# Designing a minibinder against ribulose-phosphate 3-epimerase

The target is ribulose-phosphate 3-epimerase from Enterobacteriaceae.

Target sequence: MAKILPSIFGADILRLKDEIHFLEEEQTEILHVDLMDGTYVSNIAFGPNQIAAMKKASSMIFDVHMMLANPERHIDDVINTGAEMISVHYESTPHVHYIIQKIKKAGRKAGIVLNPGTSESVIEYLLDDIDYILLMTINPGQPGQTFIHKSLEKIR

Starting binder sequence: FELTFFGSGHRSIIVIVEINGDDDDDDDVRDLVVKIILLLKRIAKDRNSRLRFRVDFDEDEDGNLTVTIRVRIEPLN

Modelled complex:
């Protein structure tokens, strides 16, 4: 059974290897790892060297979420962490297709992150190149099952 | 959560919706999910294909919810 994408951001940094081991004991398959530069978002964590170290210590698949003001400068370092899944915010760069192509050429799964205000039509342009789309809420909200059930009723 | 991005020759797209903690409203995210799926449905139709999807829910101990929508575009023939 697949596990959700638990985030390592809230983990005790002084016990990070133990936190990773705990998630593996819980049969977590994919670890969500935020890479934040303090410019695109207010928080700072985790640098590529730290991500690479965690990857070496783990059997999990890493989903690295790039929250960077200039992802072009860091994409090669992120790829070199060994992360299997790498996502980039559509809004963070005018060169999103270049980022996506670098991820795909490296044999990794490429994701696009969309803010709610971004037109879904941009996906049509990228569809044949991306493997996944990541959507995140910024504020507290209703339980996700109600959220998704009501939303999916409109489609069927 | 299974990583079957490359299966029986059909392209799979995964839409992951992550709802953190006690988030109590984001109609824009809900609307975006619906718009994405409708767009994919139109694209599948243009490609003489149909859209198949599966929704999975998982909640951690902190109340964070991940909703994964696995979408396949399957040729009609």

All structures and binding outcomes here are computed predictions, not experimental measurements.

## 1. p.Arg30Leu

Arg30, in the binder's helix, rests against target Phe147. For binding, p.Arg30Leu is predicted to be beneficial, and it is carried forward. Leucine keeps that contact and adds target Ile148, probably because a nonpolar side chain suits this greasy patch better than a charged one.

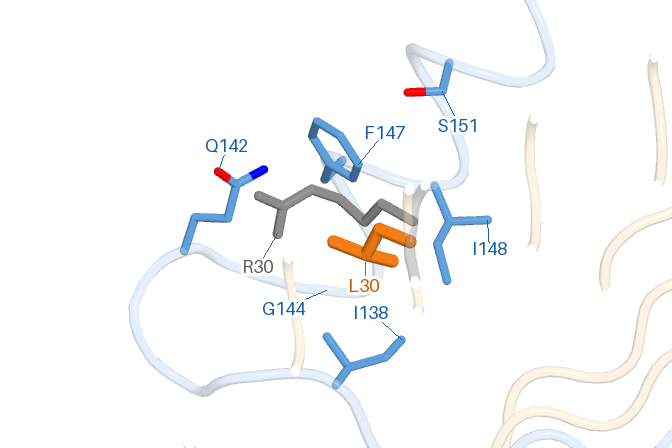
p.Arg30Leu near target Phe147 and Ile148, with the old side chain gray, the new one orange and target residues blue. In every panel, a dashed line is a polar contact in that particular model; the description keeps to bonds found in a majority of the models.

## 2. p.Phe53Tyr

Phe53, on the binder's second strand, touches target Leu152 and Arg156, and its backbone hydrogen-bonds to the latter. With p.Phe53Tyr, the best design so far is expected to be matched, so it stays. Tyrosine lies against target Ile155 instead, apparently an even trade.

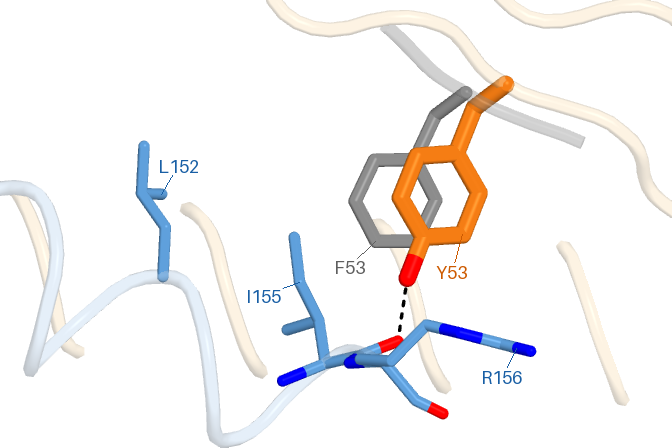
p.Phe53Tyr beside target Leu152, Ile155 and Arg156.

## 3. p.Val15Ile/p.Ile16Thr/p.Asp25Glu

On the binder's first strand, Val15 touches target Ile133, and Ile16 meets target Leu5, Tyr132 and Leu134. Binder loop residue Asp25 contacts target Thr137. Compared with the best design so far, these replacements produce looser predicted binding and are dropped.

Ile15 adds target Leu135, and Glu25 hydrogen-bonds to target Ile138 and Asn139. Thr16 keeps its backbone pairing but loses Leu5 and Tyr132, a loss of hydrophobic packing that may outweigh those gains.

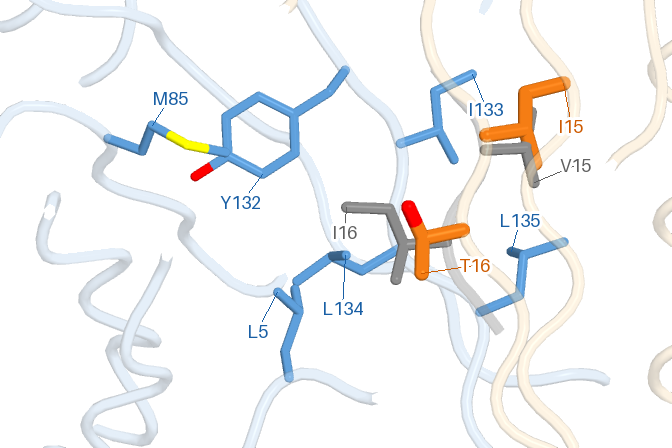
p.Val15Ile/p.Ile16Thr among target Leu5 and Tyr132 through Leu135.

## 4. p.Arg11Leu/p.Val29Ala/p.Arg42Met

Binder loop residue Arg11 hydrogen-bonds to the target backbone at Leu127, Asp128 and Ile130. In the binder's helix, Val29 touches target Pro116 and Thr137, and Arg42 forms a salt bridge with target Glu124. The variant is predicted to bind far less avidly and is discarded. No reliable bound structure emerges, though neither leucine nor methionine can supply arginine's polar bonds.

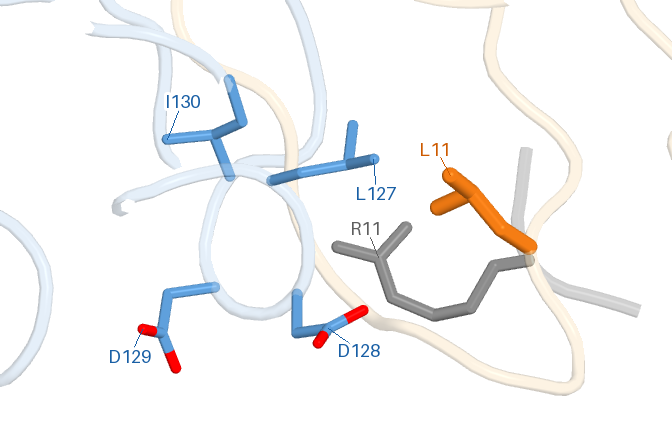
p.Arg11Leu overlaid on the earlier pose, near target Leu127 through Ile130.

## 5. p.Asp22Leu/p.Asp56His/p.Glu59Asn

Binder loop residue Asp22 grazes target Pro140. On the second strand, Asp56 contacts target Ala2 and Glu59 brushes target Gln145. Swapped into the best design so far, these replacements severely impair predicted binding and are dropped. The binder cannot be placed confidently, and the sparse original contacts do not explain why.

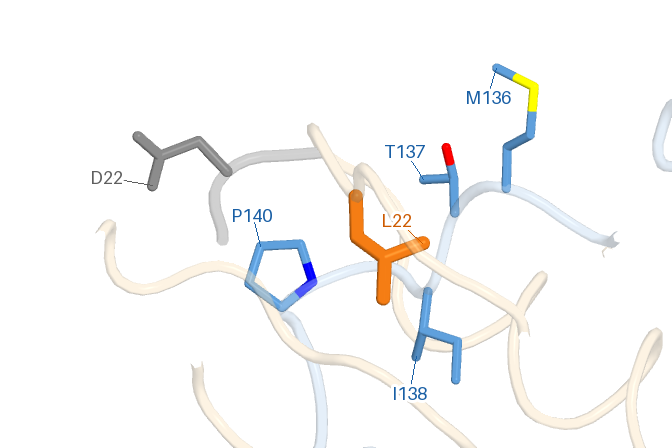
p.Asp22Leu overlaid on the earlier pose, near target Thr137 and Pro140.

## 6. p.Ile14Val/p.Ile36Val/p.Val67Asp

The binder's Ile14 pairs backbones with target Asp131 and Ile133, its helical Ile36 meets target Ile123, Ile133 and Leu135, and its third-strand Val67 touches target Ile148. What these replacements produce is far weaker predicted binding, so none is kept. The complex is too uncertain to read, but placing aspartate's charge against a hydrophobic residue is a plausible cause.

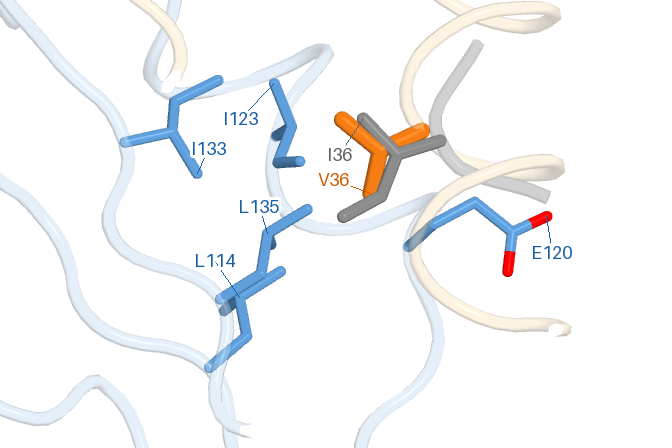
p.Ile36Val among target Ile123, Ile133 and Leu135.

## 7. p.Asp25Ser/p.Asp27Tyr/p.Arg47Tyr

Binder Asp25 contacts target Thr137. In the binder's helix, Asp27 has no stable partner, while Arg47 forms a salt bridge with target Asp128. This combination is predicted to be detrimental to binding and is dropped. Ser25 only grazes Thr137, and neither tyrosine engages the target steadily, so the lost charge pair and looser loop contact may both matter.

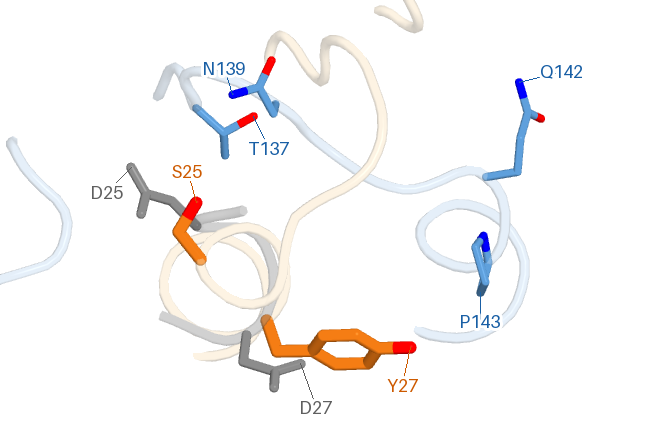
p.Asp25Ser/p.Asp27Tyr near target Thr137, Asn139 and Pro143.

## 8. p.Phe1Tyr/p.Asp25Lys/p.Leu39Gln

The binder's terminal Phe1 touches target Ile61, Met85 and Lys109, Asp25 meets target Thr137, and helical Leu39 lies against target Glu120 and Ile123. If these replacements go ahead, the best design so far is expected to remain the better binder, so it stays.

Tyr1 merely brushes Ile61, Lys25 disengages, and Gln39 loses Ile123. Binder Arg11 also loses hydrogen bonds, so the cost is probably shared.

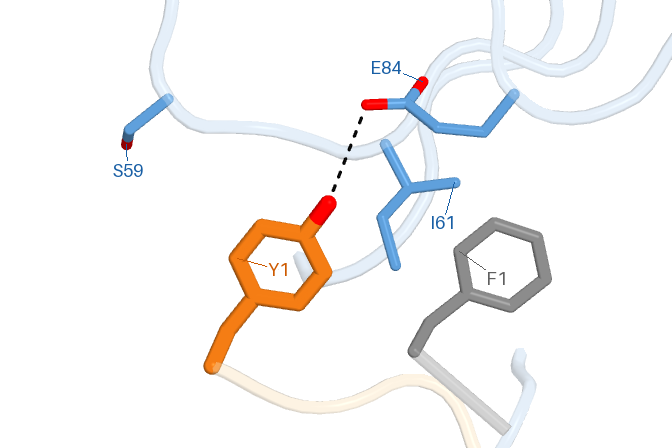
p.Phe1Tyr near target Ile61 and Glu84, with the old binder overlaid on the new pose.

## 9. p.Leu3Phe

Leu3, in the binder's opening loop, skims target Lys109 and Asp131. Compared with the best design so far, p.Leu3Phe produces equivalent predicted binding and is not kept. The ring settles against Lys109 while binder Phe1 loses that contact, so the effects may cancel.

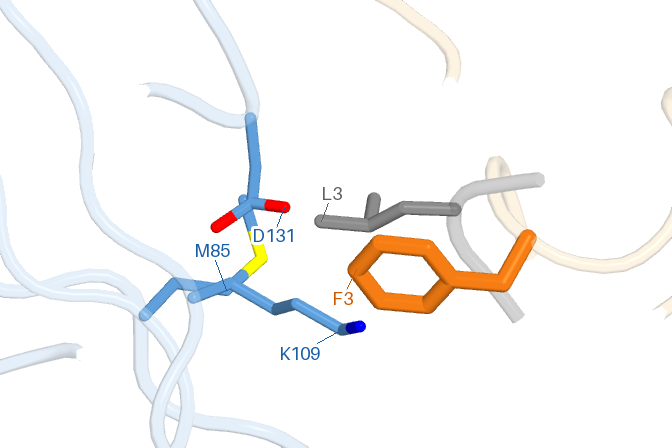
p.Leu3Phe beside target Met85, Lys109 and Asp131.

## 10. p.Glu18Leu/p.Val29Leu/p.Val33Ala

Glu18, on the binder's first strand, lies against target Leu134 and Met136 and pairs backbones with target Leu135 and Thr137. In the helix, Val29 touches target Pro116 and Thr137, and Val33 touches target Leu135. The variant is predicted to bind far more avidly and becomes the best design so far.

Leu18 keeps the side-chain contacts, though not the Thr137 backbone bond. Leu29 adds target Leu135 and Met136, while Ala33 mostly withdraws. Removing a charge from hydrophobic surroundings and filling space beside Leu135 could both help, but no replacement can be credited individually.

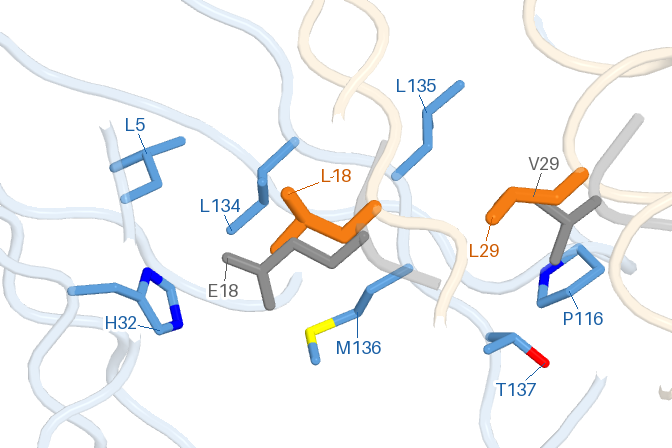
p.Glu18Leu/p.Val29Leu around target Pro116 and Leu134 through Thr137.

## 11. p.Asp22Gly

Binder Asp22 now rests against target Gly141. Swapped into the best design so far, p.Asp22Gly leaves predicted binding essentially unchanged and is not adopted. Glycine makes no lasting contact, suggesting that this aspartate contributes little.

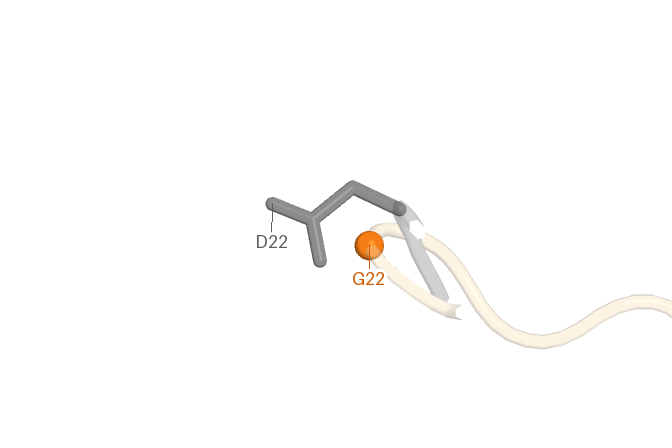
p.Asp22Gly, with the old binder overlaid on the new pose.

## 12. p.Asp26Asn

Asp26, at the start of the binder's helix, touches target Gly141 and Pro143 and hydrogen-bonds to the backbone of target Gln142. What p.Asp26Asn produces is about the same predicted binding, so aspartate stays. Asparagine makes only glancing contacts, but binder Asp23 gains a hydrogen bond to target Thr137, perhaps compensating.

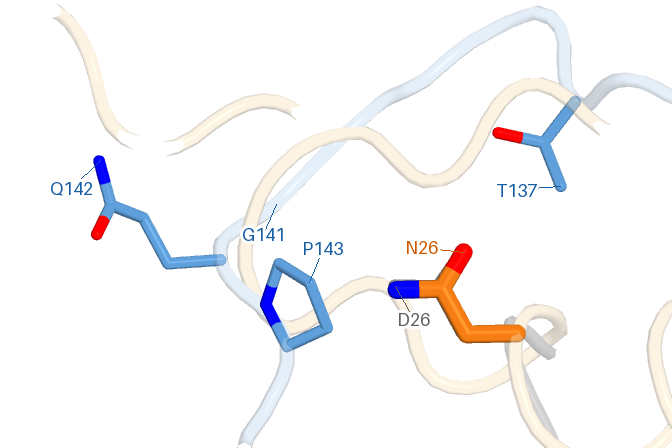
p.Asp26Asn near target Gly141, Gln142 and Pro143.

## 13. p.Lys41Met/p.Phe57His/p.Glu59Asp

The binder's helical Lys41 hydrogen-bonds to the backbone of target Ile155. On the second strand, Phe57 contacts target Ile148 and Leu152, and Glu59 skims target Gln142 and Gln145. For binding, this set is predicted to be neutral and is not kept.

Met41 disengages, His57 moves to target His149, and Asp59 remains peripheral. A salt bridge from binder Arg42 to target Glu124 may help offset the losses.

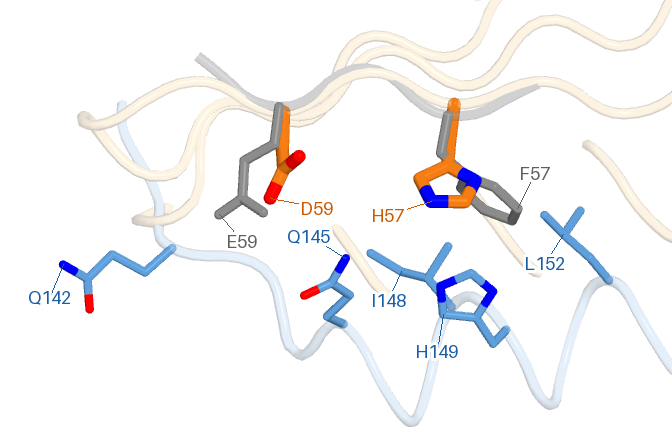
p.Phe57His/p.Glu59Asp near target Gln145, Ile148, His149 and Leu152.

## 14. p.Thr4Val/p.Leu29Phe/p.Leu38Asp

Binder Leu29 sits against target Pro116 and Leu135 through Thr137. Loop residue Thr4 brushes target Lys109, and helical Leu38 grazes target Lys154 and Ile155. If these replacements go ahead, the best design so far is expected to bind better, so it stays.

Phe29 keeps leucine's partners, but binder Leu32 loses target Pro116, and Val4 and Asp38 make no stable contact. The ring may crowd its neighbors, or aspartate may destabilize the helix.

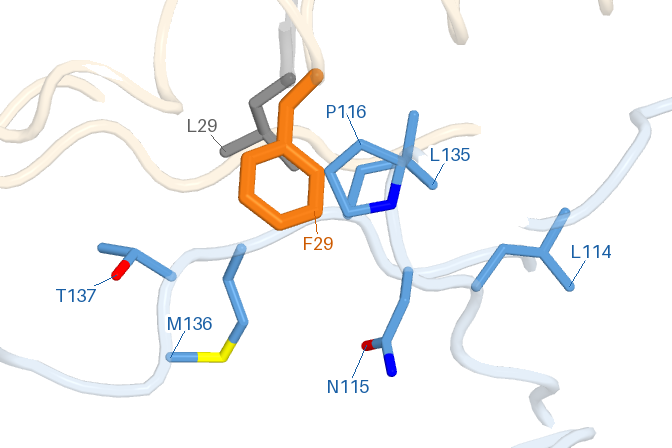
p.Leu29Phe among target Pro116, Leu135, Met136 and Thr137.

## 15. p.Gly21Lys/p.Asp23Ser/p.Asp26Asn

In the binder's loop, Gly21 pairs backbones with target Gly141 and Gln142, and Asp23 touches target Asn139 and Pro140. Nearby Asp26 engages target Gly141 through Pro143. Compared with the best design so far, the variant produces equivalent predicted binding and is set aside. Lys21 and Asn26 disengage and Ser23 just grazes target Thr137, suggesting these contacts are dispensable.

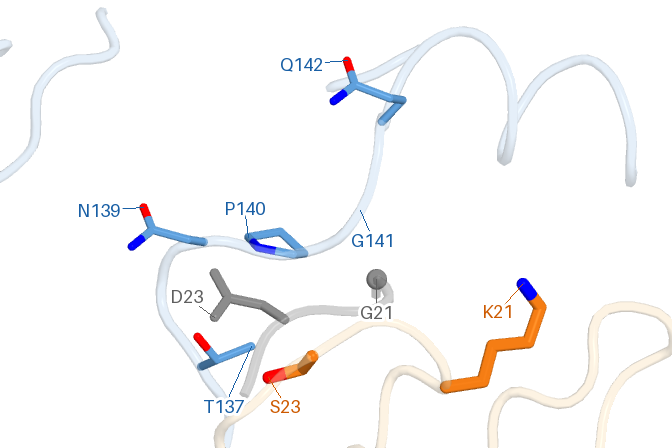
p.Gly21Lys/p.Asp23Ser near target Thr137 and Asn139 through Gln142.

## 16. p.Phe1Ser/p.Gly21Lys/p.Asp22Gly

Binder Phe1 now only brushes target Glu29 and Met85. Gly21 pairs backbones with target Gly141 and Gln142, and Asp22 touches target Gly141. The variant is predicted to bind more avidly, and all three replacements are carried forward.

Ser1 has no steady partner, but binder Leu3 gains target Ile61 and Glu84, and binder Phe5 gains target Ile30. Lys21 and Gly22 both make backbone hydrogen bonds with Gly141. Since p.Asp22Gly alone is neutral, as is another variant containing p.Gly21Lys, the gain may come from the resettled terminus or the combination.

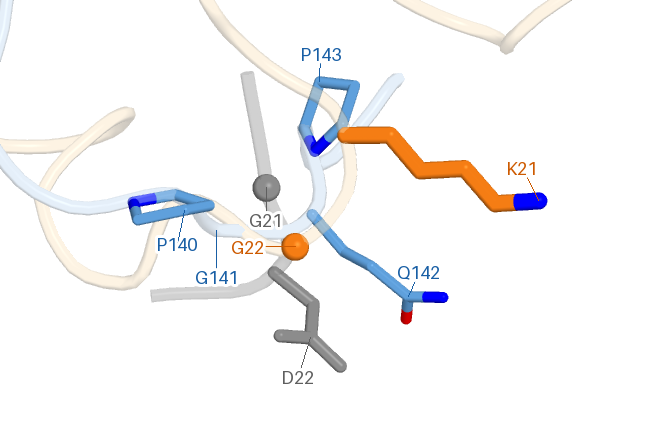
p.Gly21Lys/p.Asp22Gly beside target Pro140 through Pro143.

## 17. p.Ile16Tyr/p.Ile19Trp/p.Leu32Trp

On the binder's first strand, Ile16 contacts target Leu5 and Leu134, and Ile19 touches target Pro143. Helical Leu32 meets target Pro116, Glu120 and Leu135. Swapped into the best design so far, these aromatics greatly impair predicted binding and are discarded.

Each reaches new partners, but Tyr16 loses Leu134, Trp32 loses Glu120, and binder Glu2 approaches the like charge of target Glu29. The added bulk probably distorts a close fit.

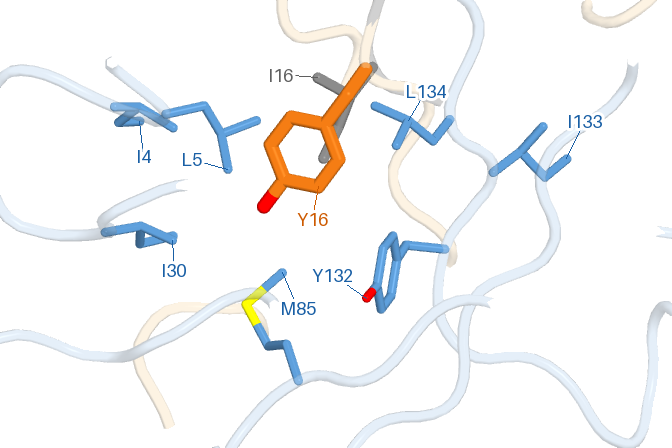
p.Ile16Tyr among target Ile4, Leu5, Met85, Tyr132 and Leu134.

## 18. p.Leu18Tyr/p.Leu29Met/p.Asp58Leu

Binder Leu18 contacts target Leu5, Leu134 and Met136, Leu29 lies along target Leu135 through Thr137, and second-strand Asp58 skims target Ala2 through Ile4. What these replacements produce is weaker predicted binding, so they are dropped.

Tyr18 trades Leu5 for target Ile4 and His32, Met29 adds target Pro116, and Leu58 settles against target Lys3 and Ile4. Binder Leu3 loses its partners, which may contribute, but the contacts give no clear explanation.

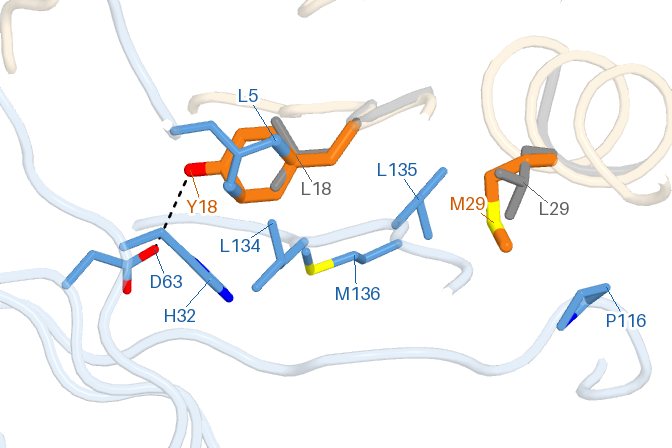
p.Leu18Tyr/p.Leu29Met near target Leu5, His32, Pro116 and Met136.

## 19. p.Ser12Asp

Ser12, on the binder's first strand, lightly touches target Asp131. For binding, p.Ser12Asp is predicted to be neutral and is not kept. The pose shifts and binder Leu3 loses contacts, but aspartate still only grazes Asp131, perhaps too lightly for repulsion to matter.

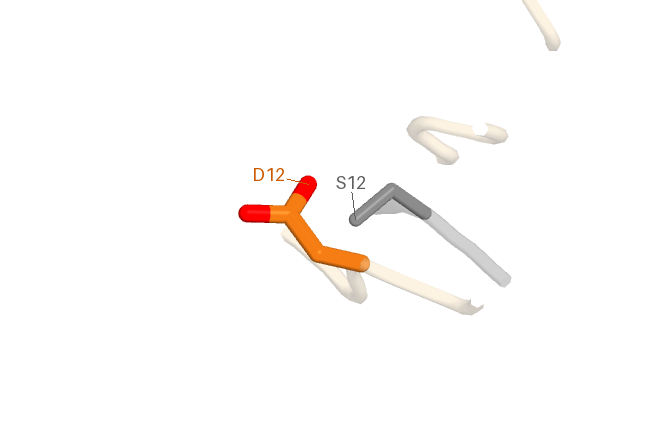
A close-up of p.Ser12Asp.

## What this target wants from a binder

The overall best is variant 16, predicted to bind far better than the start. It carries p.Phe1Ser/p.Glu18Leu/p.Gly21Lys/p.Asp22Gly/p.Val29Leu/p.Arg30Leu/p.Val33Ala.

Final binder sequence: SELTFFGSGHRSIIVIVLINKGDDDDDDLLDLAVKIILLLKRIAKDRNSRLRFRVDFDEDEDGNLTVTIRVRIEPLN

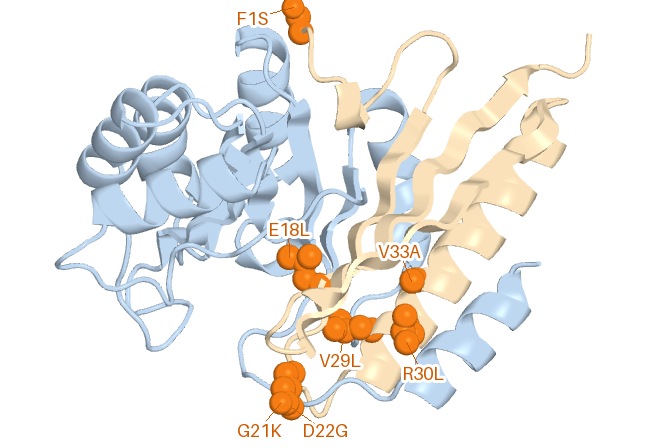
The final complex, with the target pale blue, the binder pale orange and side chains that differ from the start as orange spheres.

The predictions favor a binder strand whose positions 14, 16 and 18 pair backbones with target Asp131, Ile133 and Leu135, alongside a helix covering the neighboring hydrophobic surface. Medium-sized aliphatic side chains suit this core: isoleucine at binder positions 16 and 36, and leucine at 18, 29 and 32. Binder Leu30, against target Phe147 and Ile148, is the only gain shown in isolation.

At the rim, the predictions favor keeping binder Arg11, Arg42 and Arg47 near acidic target Glu124 and Asp128, and binder Asp25 beside target Thr137. Binder positions 3, 12, 26 and 53 tolerate the replacements tried.

They disfavor aromatic bulk in the binder's core, threonine at 16, and aspartate at 38 or 67, although each warning rests on variants with several replacements.